# Side-chain swaps in a minibinder against a UPF0033 domain-containing protein

A cysteine, set in a loop between a methionine and a proline, marked the binding site on the target, a UPF0033 domain-containing protein from Gammaproteobacteria. The loop led into a helix bearing leucines and basic side chains. The binder was a 73-residue minibinder. All structures and binding effects described here were computed, not measured.

Target sequence: MSSEPLEIDARGLMCPLPLLRLKKALVSVEVGERVRILATDPAARLDFGVFLEQAGHLQITCEEHGEWLCFVIEKGPKTS

Starting binder sequence: GFFQRAGNEYAVSARDKDGKEVSVAYDMDDDDLVVAGGKIDSKDKIERIKRAFRENPNDAEKLIAEVNRILQQ

Structure prediction before any mutation:
Amino acid sequence: MSSEPLEIDARGLMCPLPLLRLKKALVSVEVGERVRILATDPAARLDFGVFLEQAGHLQITCEEHGEWLCFVIEKGPKTS
Amino acid sequence: GFFQRAGNEYAVSARDKDGKEVSVAYDMDDDDLVVAGGKIDSKDKIERIKRAFRENPNDAEKLIAEVNRILQQ
Repeated sequence: MSSEPLEIDARGLMCPLPLLRLKKALVSVEVGERVRILATDPAARLDFGVFLEQAGHLQITCEEHGEWLCFVIEKGPKTS
Repeated sequence: GFFQRAGNEYAVSARDKDGKEVSVAYDMDDDDLVVAGGKIDSKDKIERIKRAFRENPNDAEKLIAEVNRILQQ
């Protein structure tokens, strides 16, 4: 049994809808669990960065796939 | 401004008093609001923006106008 990250498809959504979806997904998982979010709006890199730092979550990876980005984010212990 | 809807999630862009573009998204189910491109540091403004989303879910033009009005006060 693998613990696959929860995947959120936010491609085609403009700022700040991808951030709203990321925030919602992180509420639904436990500390140490990961989510994967896909985004096309280039502002997502900055918006996610600000949010993750303030909320205490960790960006594990950000992979570029031409016109879209794939972020893997791990829920940190400090956001309840 | 712009308007985008995805299910029960809504987003608009507007401008604050300084002319800075501020983008706001609201989740109708969770009563949750996020802001990008600027800050909304008044609890009164946040609640009024949430109300605007709840009252104008199908009228993009009116919603954009209301959020602009609130941010410019």

The binder presented four strands to this site. Its F2 and Q4 met the target loop around M14, while its A11, A25 and V34 covered target P16, L17, L19 and L20. Binder E9, D27 and D32 paired with target R21, K23 and K24. Each mutant was made from, and compared with, the working design, meaning the best design up to that point. All swaps were in the binder.

## 1. E9→R

Binder E9, on strand 2, lay against target L20 and R21 and formed salt bridges with R21 and K24. The predicted outcome of E9→R was a large loss of binding, and the swap was dropped. The mutant could not be placed reliably on the target. Reversing the charge probably turned attraction to the basic helix into repulsion.

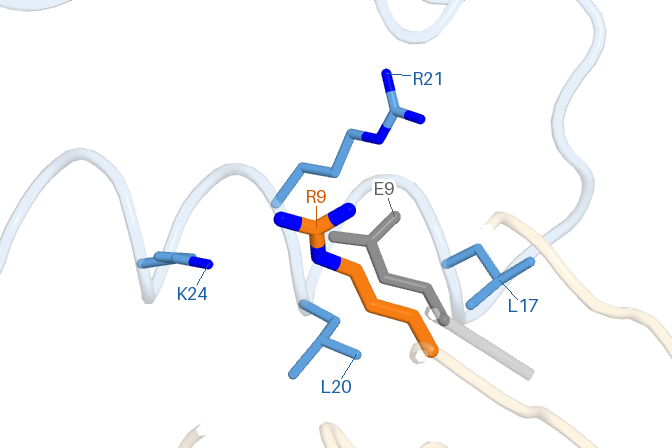
Binder swap E9→R near target L17, L20, R21 and K24, with the old side chain gray, the new one orange and target residues blue. In every panel, a dashed line is a polar contact in that particular model; a bond that most other predictions lack is treated as absent in the text.

## 2. A25→F + D30→P

Binder A25, on strand 3, rested on target P16 and L20, while loop residue D30 grazed target K24. Modelled binding after A25→F + D30→P was far worse than that of the working design, and no dependable complex emerged. The phenyl ring may have been too bulky, or proline may have distorted the loop; the two effects could not be separated.

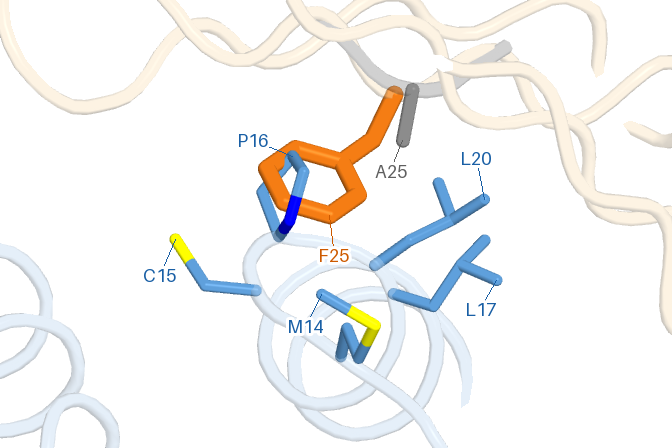
A25→F with target M14, C15, P16, L17 and L20, the mutant overlaid on the earlier design's pose.

## 3. E9→I + V34→I

Binder E9 paired with target R21 and K24, and V34, on strand 4, sat against target L19, L20 and K23. E9→I + V34→I was predicted to make a much looser binder. Its position on the target was uncertain. Loss of the acidic group was a plausible cause, although the larger side chain at position 34 could have contributed.

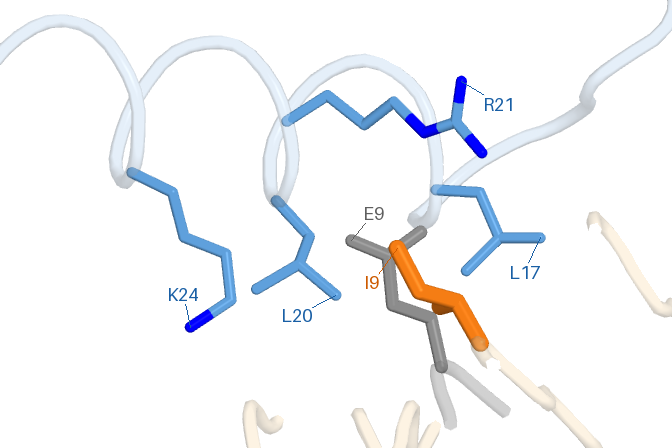
E9→I beside target L17, L20, R21 and K24.

## 4. S23→I + V24→Q

On binder strand 3, S23 contacted target P16, which V24 only brushed. The computed outcome of S23→I + V24→Q was a large loss of binding. With no trustworthy arrangement of the two chains, the cause remained open. Branched isoleucine may have crowded the target loop, or glutamine may have weakened the binder's own packing.

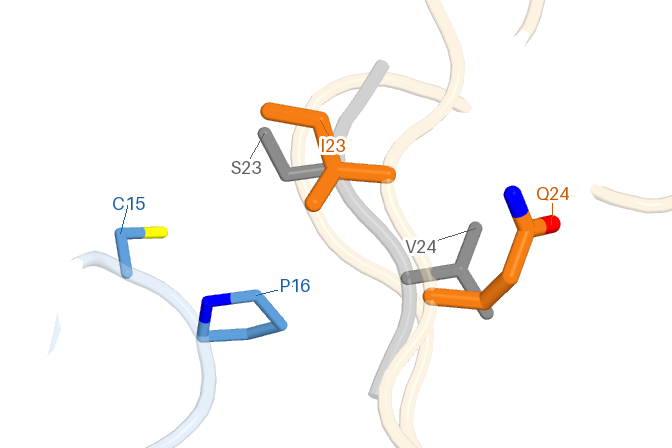
S23→I + V24→Q with target C15 and P16.

## 5. F2→Y + G37→N

Binder F2, on strand 1, leaned on target M14, whereas loop residue G37 made no lasting contact. Predicted binding after F2→Y + G37→N was about on par with that of the working design, which was retained. Y2 did not hold on to the target, and N37 skimmed target C15 and D47. Binder Q4 also lost its hydrogen bond to the target G12 backbone and its contact with L13. These losses were apparently tolerable or offset.

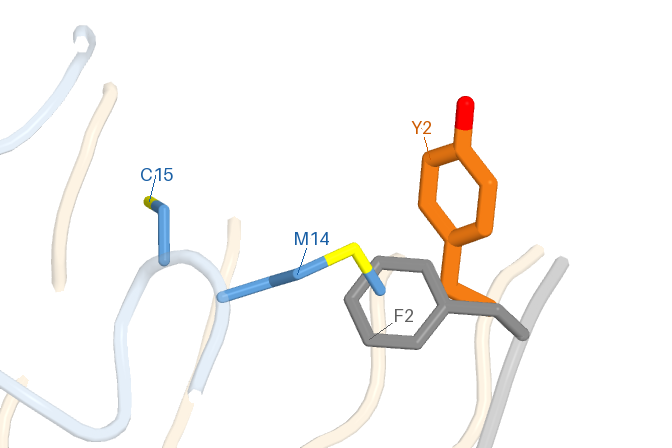
F2→Y next to target M14 and C15.

## 6. E9→L + V34→A

Binder E9 bridged to target R21 and K24, while V34 covered target L19, L20 and K23. E9→L + V34→A was expected to give a looser binder than the working design. No bound geometry could be assigned with confidence. Removing the salt bridges and shrinking a hydrophobic contact could each have been costly.

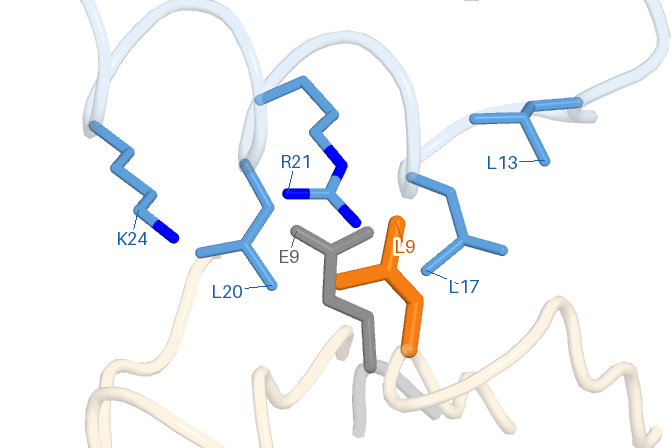
E9→L among target L13, L17, L20, R21 and K24.

## 7. S23→R

The small, polar binder residue S23 lay against target P16. The predicted outcome of S23→R was a gain in binding, and this mutant became the working design. R23 still rested on target P16, so the contacts alone did not explain the gain. The long, positive side chain may have benefited from nearby acidic target residues such as D41.

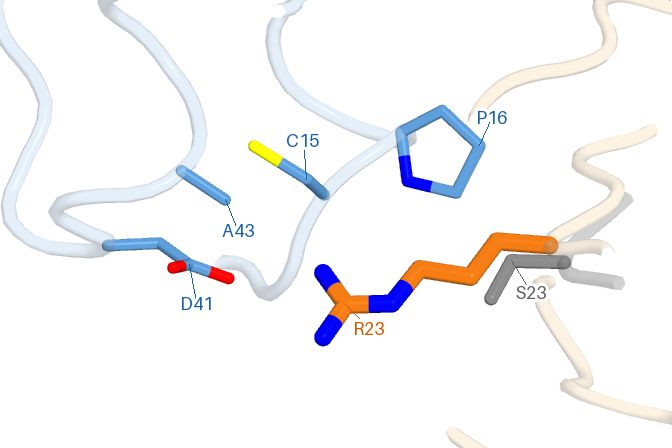
S23→R with target C15, P16, D41 and A43.

## 8. Y26→R

Binder Y26, on strand 3, made only glancing contact with target L20. Computed binding after Y26→R was worse than that of the working design. R26 kept that marginal contact, but binder D32 lost its salt bridge to target K23. The effect was probably indirect, perhaps because the tyrosine had supported the sheet from behind.

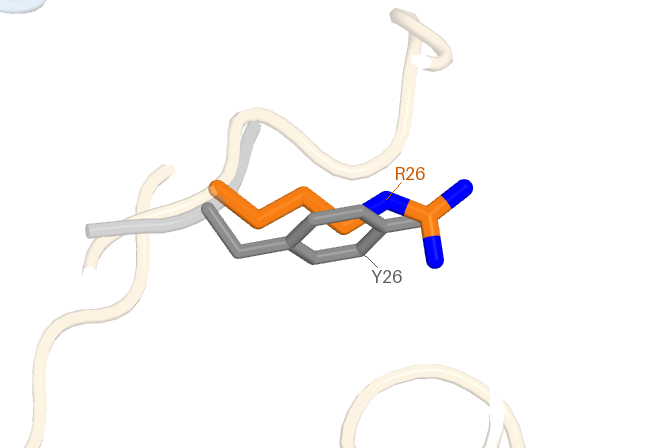
Y26→R, with no target residue near enough to be drawn.

## 9. R23→Y

Binder R23 rested on target P16. R23→Y was predicted to loosen binding relative to the working design. Y23 lay against target C15 and P16, and binder A11 also reached P16. However, binder Q4 lost its contacts with target G12 and L13, and A25 parted from target L17. The ring's extra packing apparently did not make up for these shifts or the missing positive charge.

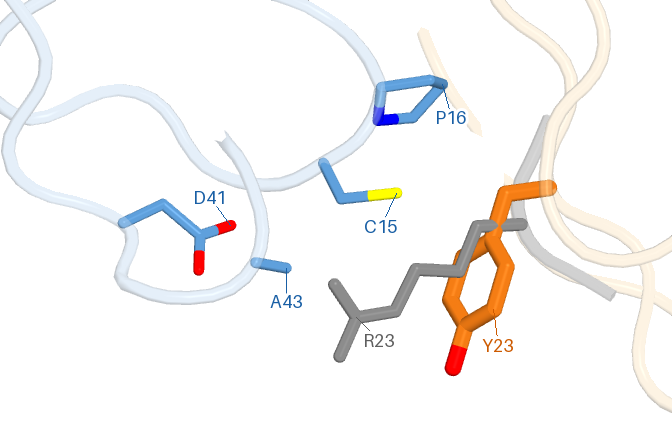
R23→Y with target C15, P16, D41 and A43.

## 10. Q4→Y + A6→K

Binder Q4 hydrogen-bonded to the backbone of target G12 and M14 and nestled against L13, M14 and L17; binder A6 just reached target L13 and R21. The modelled outcome of Q4→Y + A6→K was a loss of binding. Y4 touched only target L17, and K6 found no stable partner. Binder R23 gained a hydrogen bond to the target C15 backbone and D32 settled against target K23, but losing the glutamine's hydrogen bonds may have mattered more.

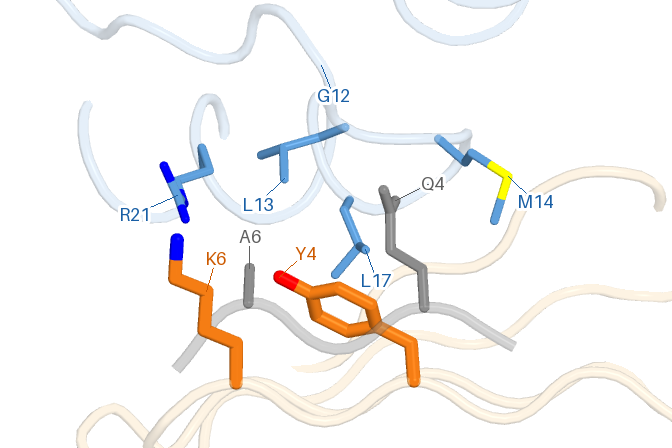
Q4→Y + A6→K with target G12, L13, M14, L17 and R21.

## 11. A36→Y

Binder A36, on strand 4, lightly touched target P16 and D47. Predicted binding after A36→Y was roughly equal to that of the working design, so alanine stayed. Y36 pressed against target P16, A43 and D47, and binder R23 hydrogen-bonded to the target C15 backbone, while binder Q4 lost its packing against target M14. There seemed to be room for a ring here, but no net benefit.

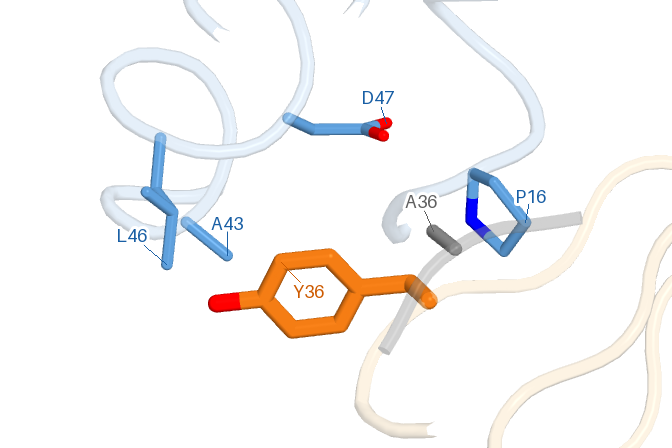
A36→Y beside target P16, A43, L46 and D47.

## 12. V24→I + D30→N

In the working design, binder V24 brushed target P16, and D30 formed a salt bridge with target K24. V24→I + D30→N was predicted to make a tighter binder, and both swaps were carried forward. I24 remained marginal at target P16, and N30 only grazed target K24, so the contacts did not account for the gain. Either swap might have improved the binder's own fold.

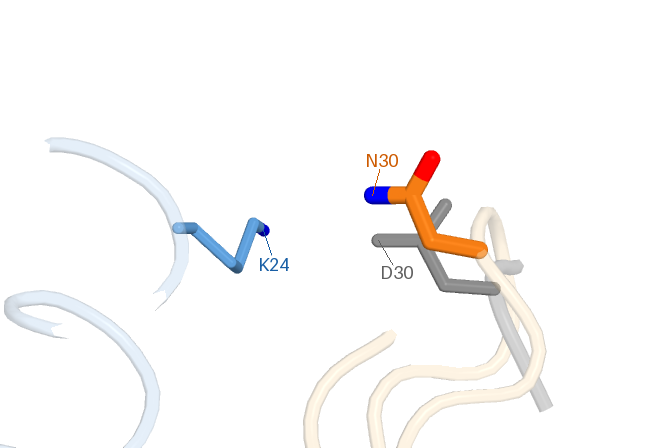
D30→N near target K24.

## 13. A11→M + D27→G

Binder A11, on strand 2, contacted target L17; D27, on strand 3, lay against target L20 and formed a salt bridge with K24. The computed outcome of A11→M + D27→G was a gain in binding, and the mutant became the working design.

M11 spanned target M14 and L17, whereas G27 scarcely reached target L20. Binder D32, V34 and A36 gained packing against target L20, K23 and P16, respectively. Binder E9 lost its bridge to target K24, and R23 lost both its contact with target P16 and a bridge to D47. Better nonpolar packing may have outweighed the lost charge pairs, though neither swap was tested alone.

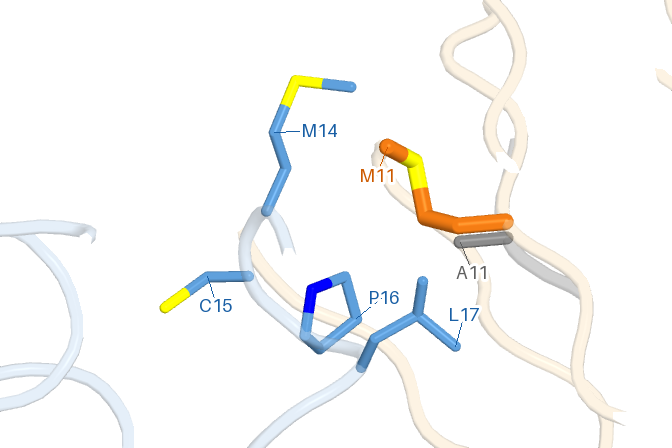
A11→M with target M14, C15, P16 and L17.

## 14. E9→M

Binder E9 still lay against target L20 and R21, now with a salt bridge to R21 alone. Modelled binding after E9→M was worse than that of the working design. M9 kept the packing and extended it to target L17 but could not form the bridge. This suggested that charge was worth more here than added hydrophobic surface.

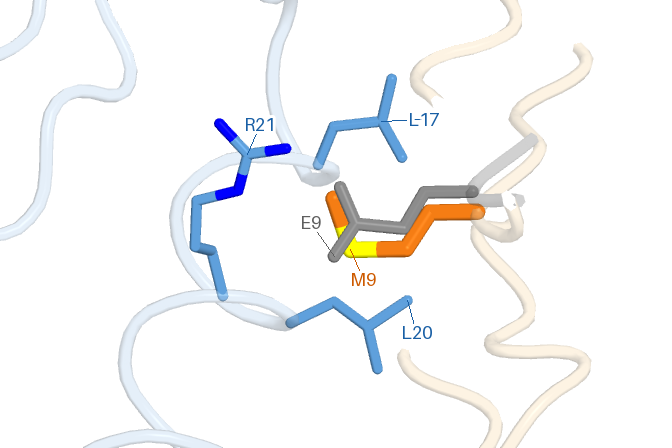
E9→M beside target L17, L20 and R21.

## 15. E9→L + I24→L

Binder E9 paired with target R21, and I24 lay at the fringe of target P16. E9→L + I24→L was expected to make a far looser binder. L9 contacted target L20, R21 and K24, while L24 had no persistent contact. The missing salt bridge was again a likely factor, and losing a strand-favoring, β-branched residue at binder position 24 may have added to the cost.

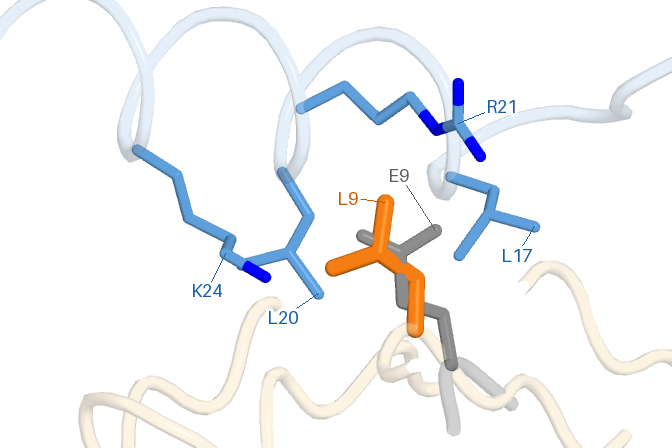
E9→L with target L17, L20, R21 and K24.

## 16. D29→S + L33→F

Binder loop residue D29 grazed target K24, and L33, on strand 4, grazed target K23. The predicted outcome of D29→S + L33→F was a large loss of binding. S29 made no lasting contact, and F33 only skimmed target L20 and K23. Binder R23 gained contacts with target C15 and P16, as did A25 with target L20, leaving the loss unexplained. Disturbed internal packing or reduced negative charge near the basic helix were possible causes.

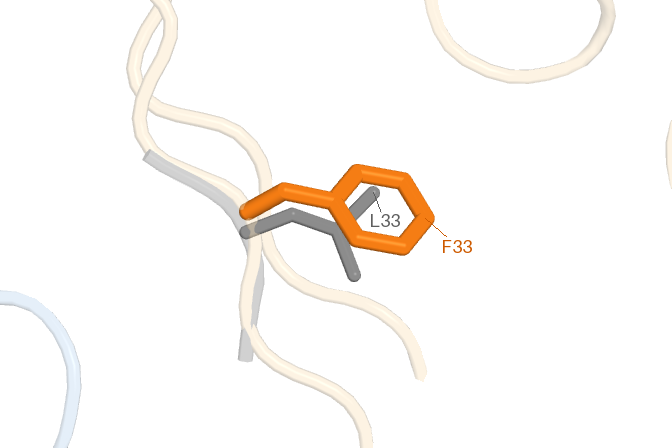
L33→F, with no target residue within drawing distance.

## 17. Q4→N + R23→F

Binder Q4 hydrogen-bonded to the backbone of target G12 and M14, and R23 formed a salt bridge with target D41. Computed binding after Q4→N + R23→F was far worse than that of the working design. N4 hardly reached target M14, F23 rested on target P16, and binder A25 gained contact with target L20. Asparagine was probably too short for the backbone bonds, and phenylalanine could not pair with aspartate; either defect could have dominated.

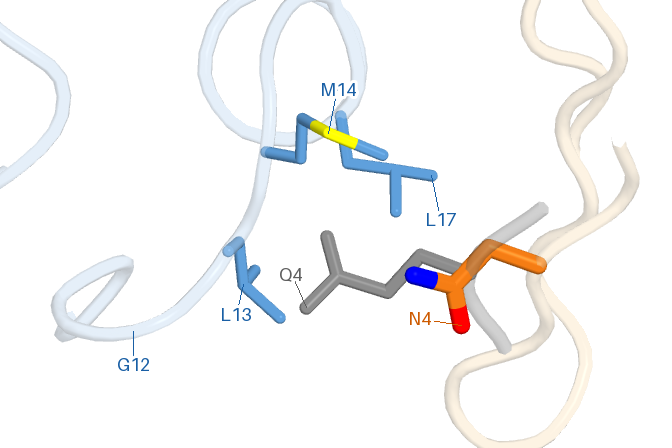
Q4→N with target G12, L13, M14 and L17.

## The final design and the target's preferences

The best design was mutant 13, which carried A11→M + S23→R + V24→I + D27→G + D30→N. It was predicted to bind far better than the starting design, with a confidently modelled interface.

Final binder sequence: GFFQRAGNEYMVSARDKDGKEVRIAYGMDNDDLVVAGGKIDSKDKIERIKRAFRENPNDAEKLIAEVNRILQQ

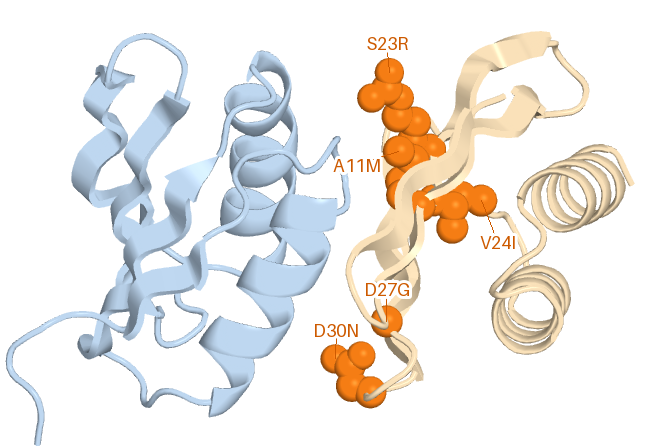
The whole final complex, with the target pale blue, the binder pale orange and side chains that differ from the start as orange spheres.

The predictions favored a sheet with a nonpolar center and matched polar edges. Binder F2 and M11 covered target M14, with M11 also reaching L17, while compact A25, V34 and A36 fitted over target P16 and the helix leucines. At the edges, the favored binder residues were glutamine at position 4 for the target loop backbone, glutamate at 9 for target R21, and arginine at 23 for target D41. Binder D32 paired with target K23, although it was never varied. Salt bridges to target K24 appeared dispensable, and a ring at binder position 36 brought no clear gain.

The predictions disfavored a basic or hydrophobic residue at binder position 9, an aromatic in place of R23, and arginine at 26. Less certainly, because the swaps came in pairs, they also argued against replacing Q4, resizing V34, or placing phenylalanine at binder position 25 or 33.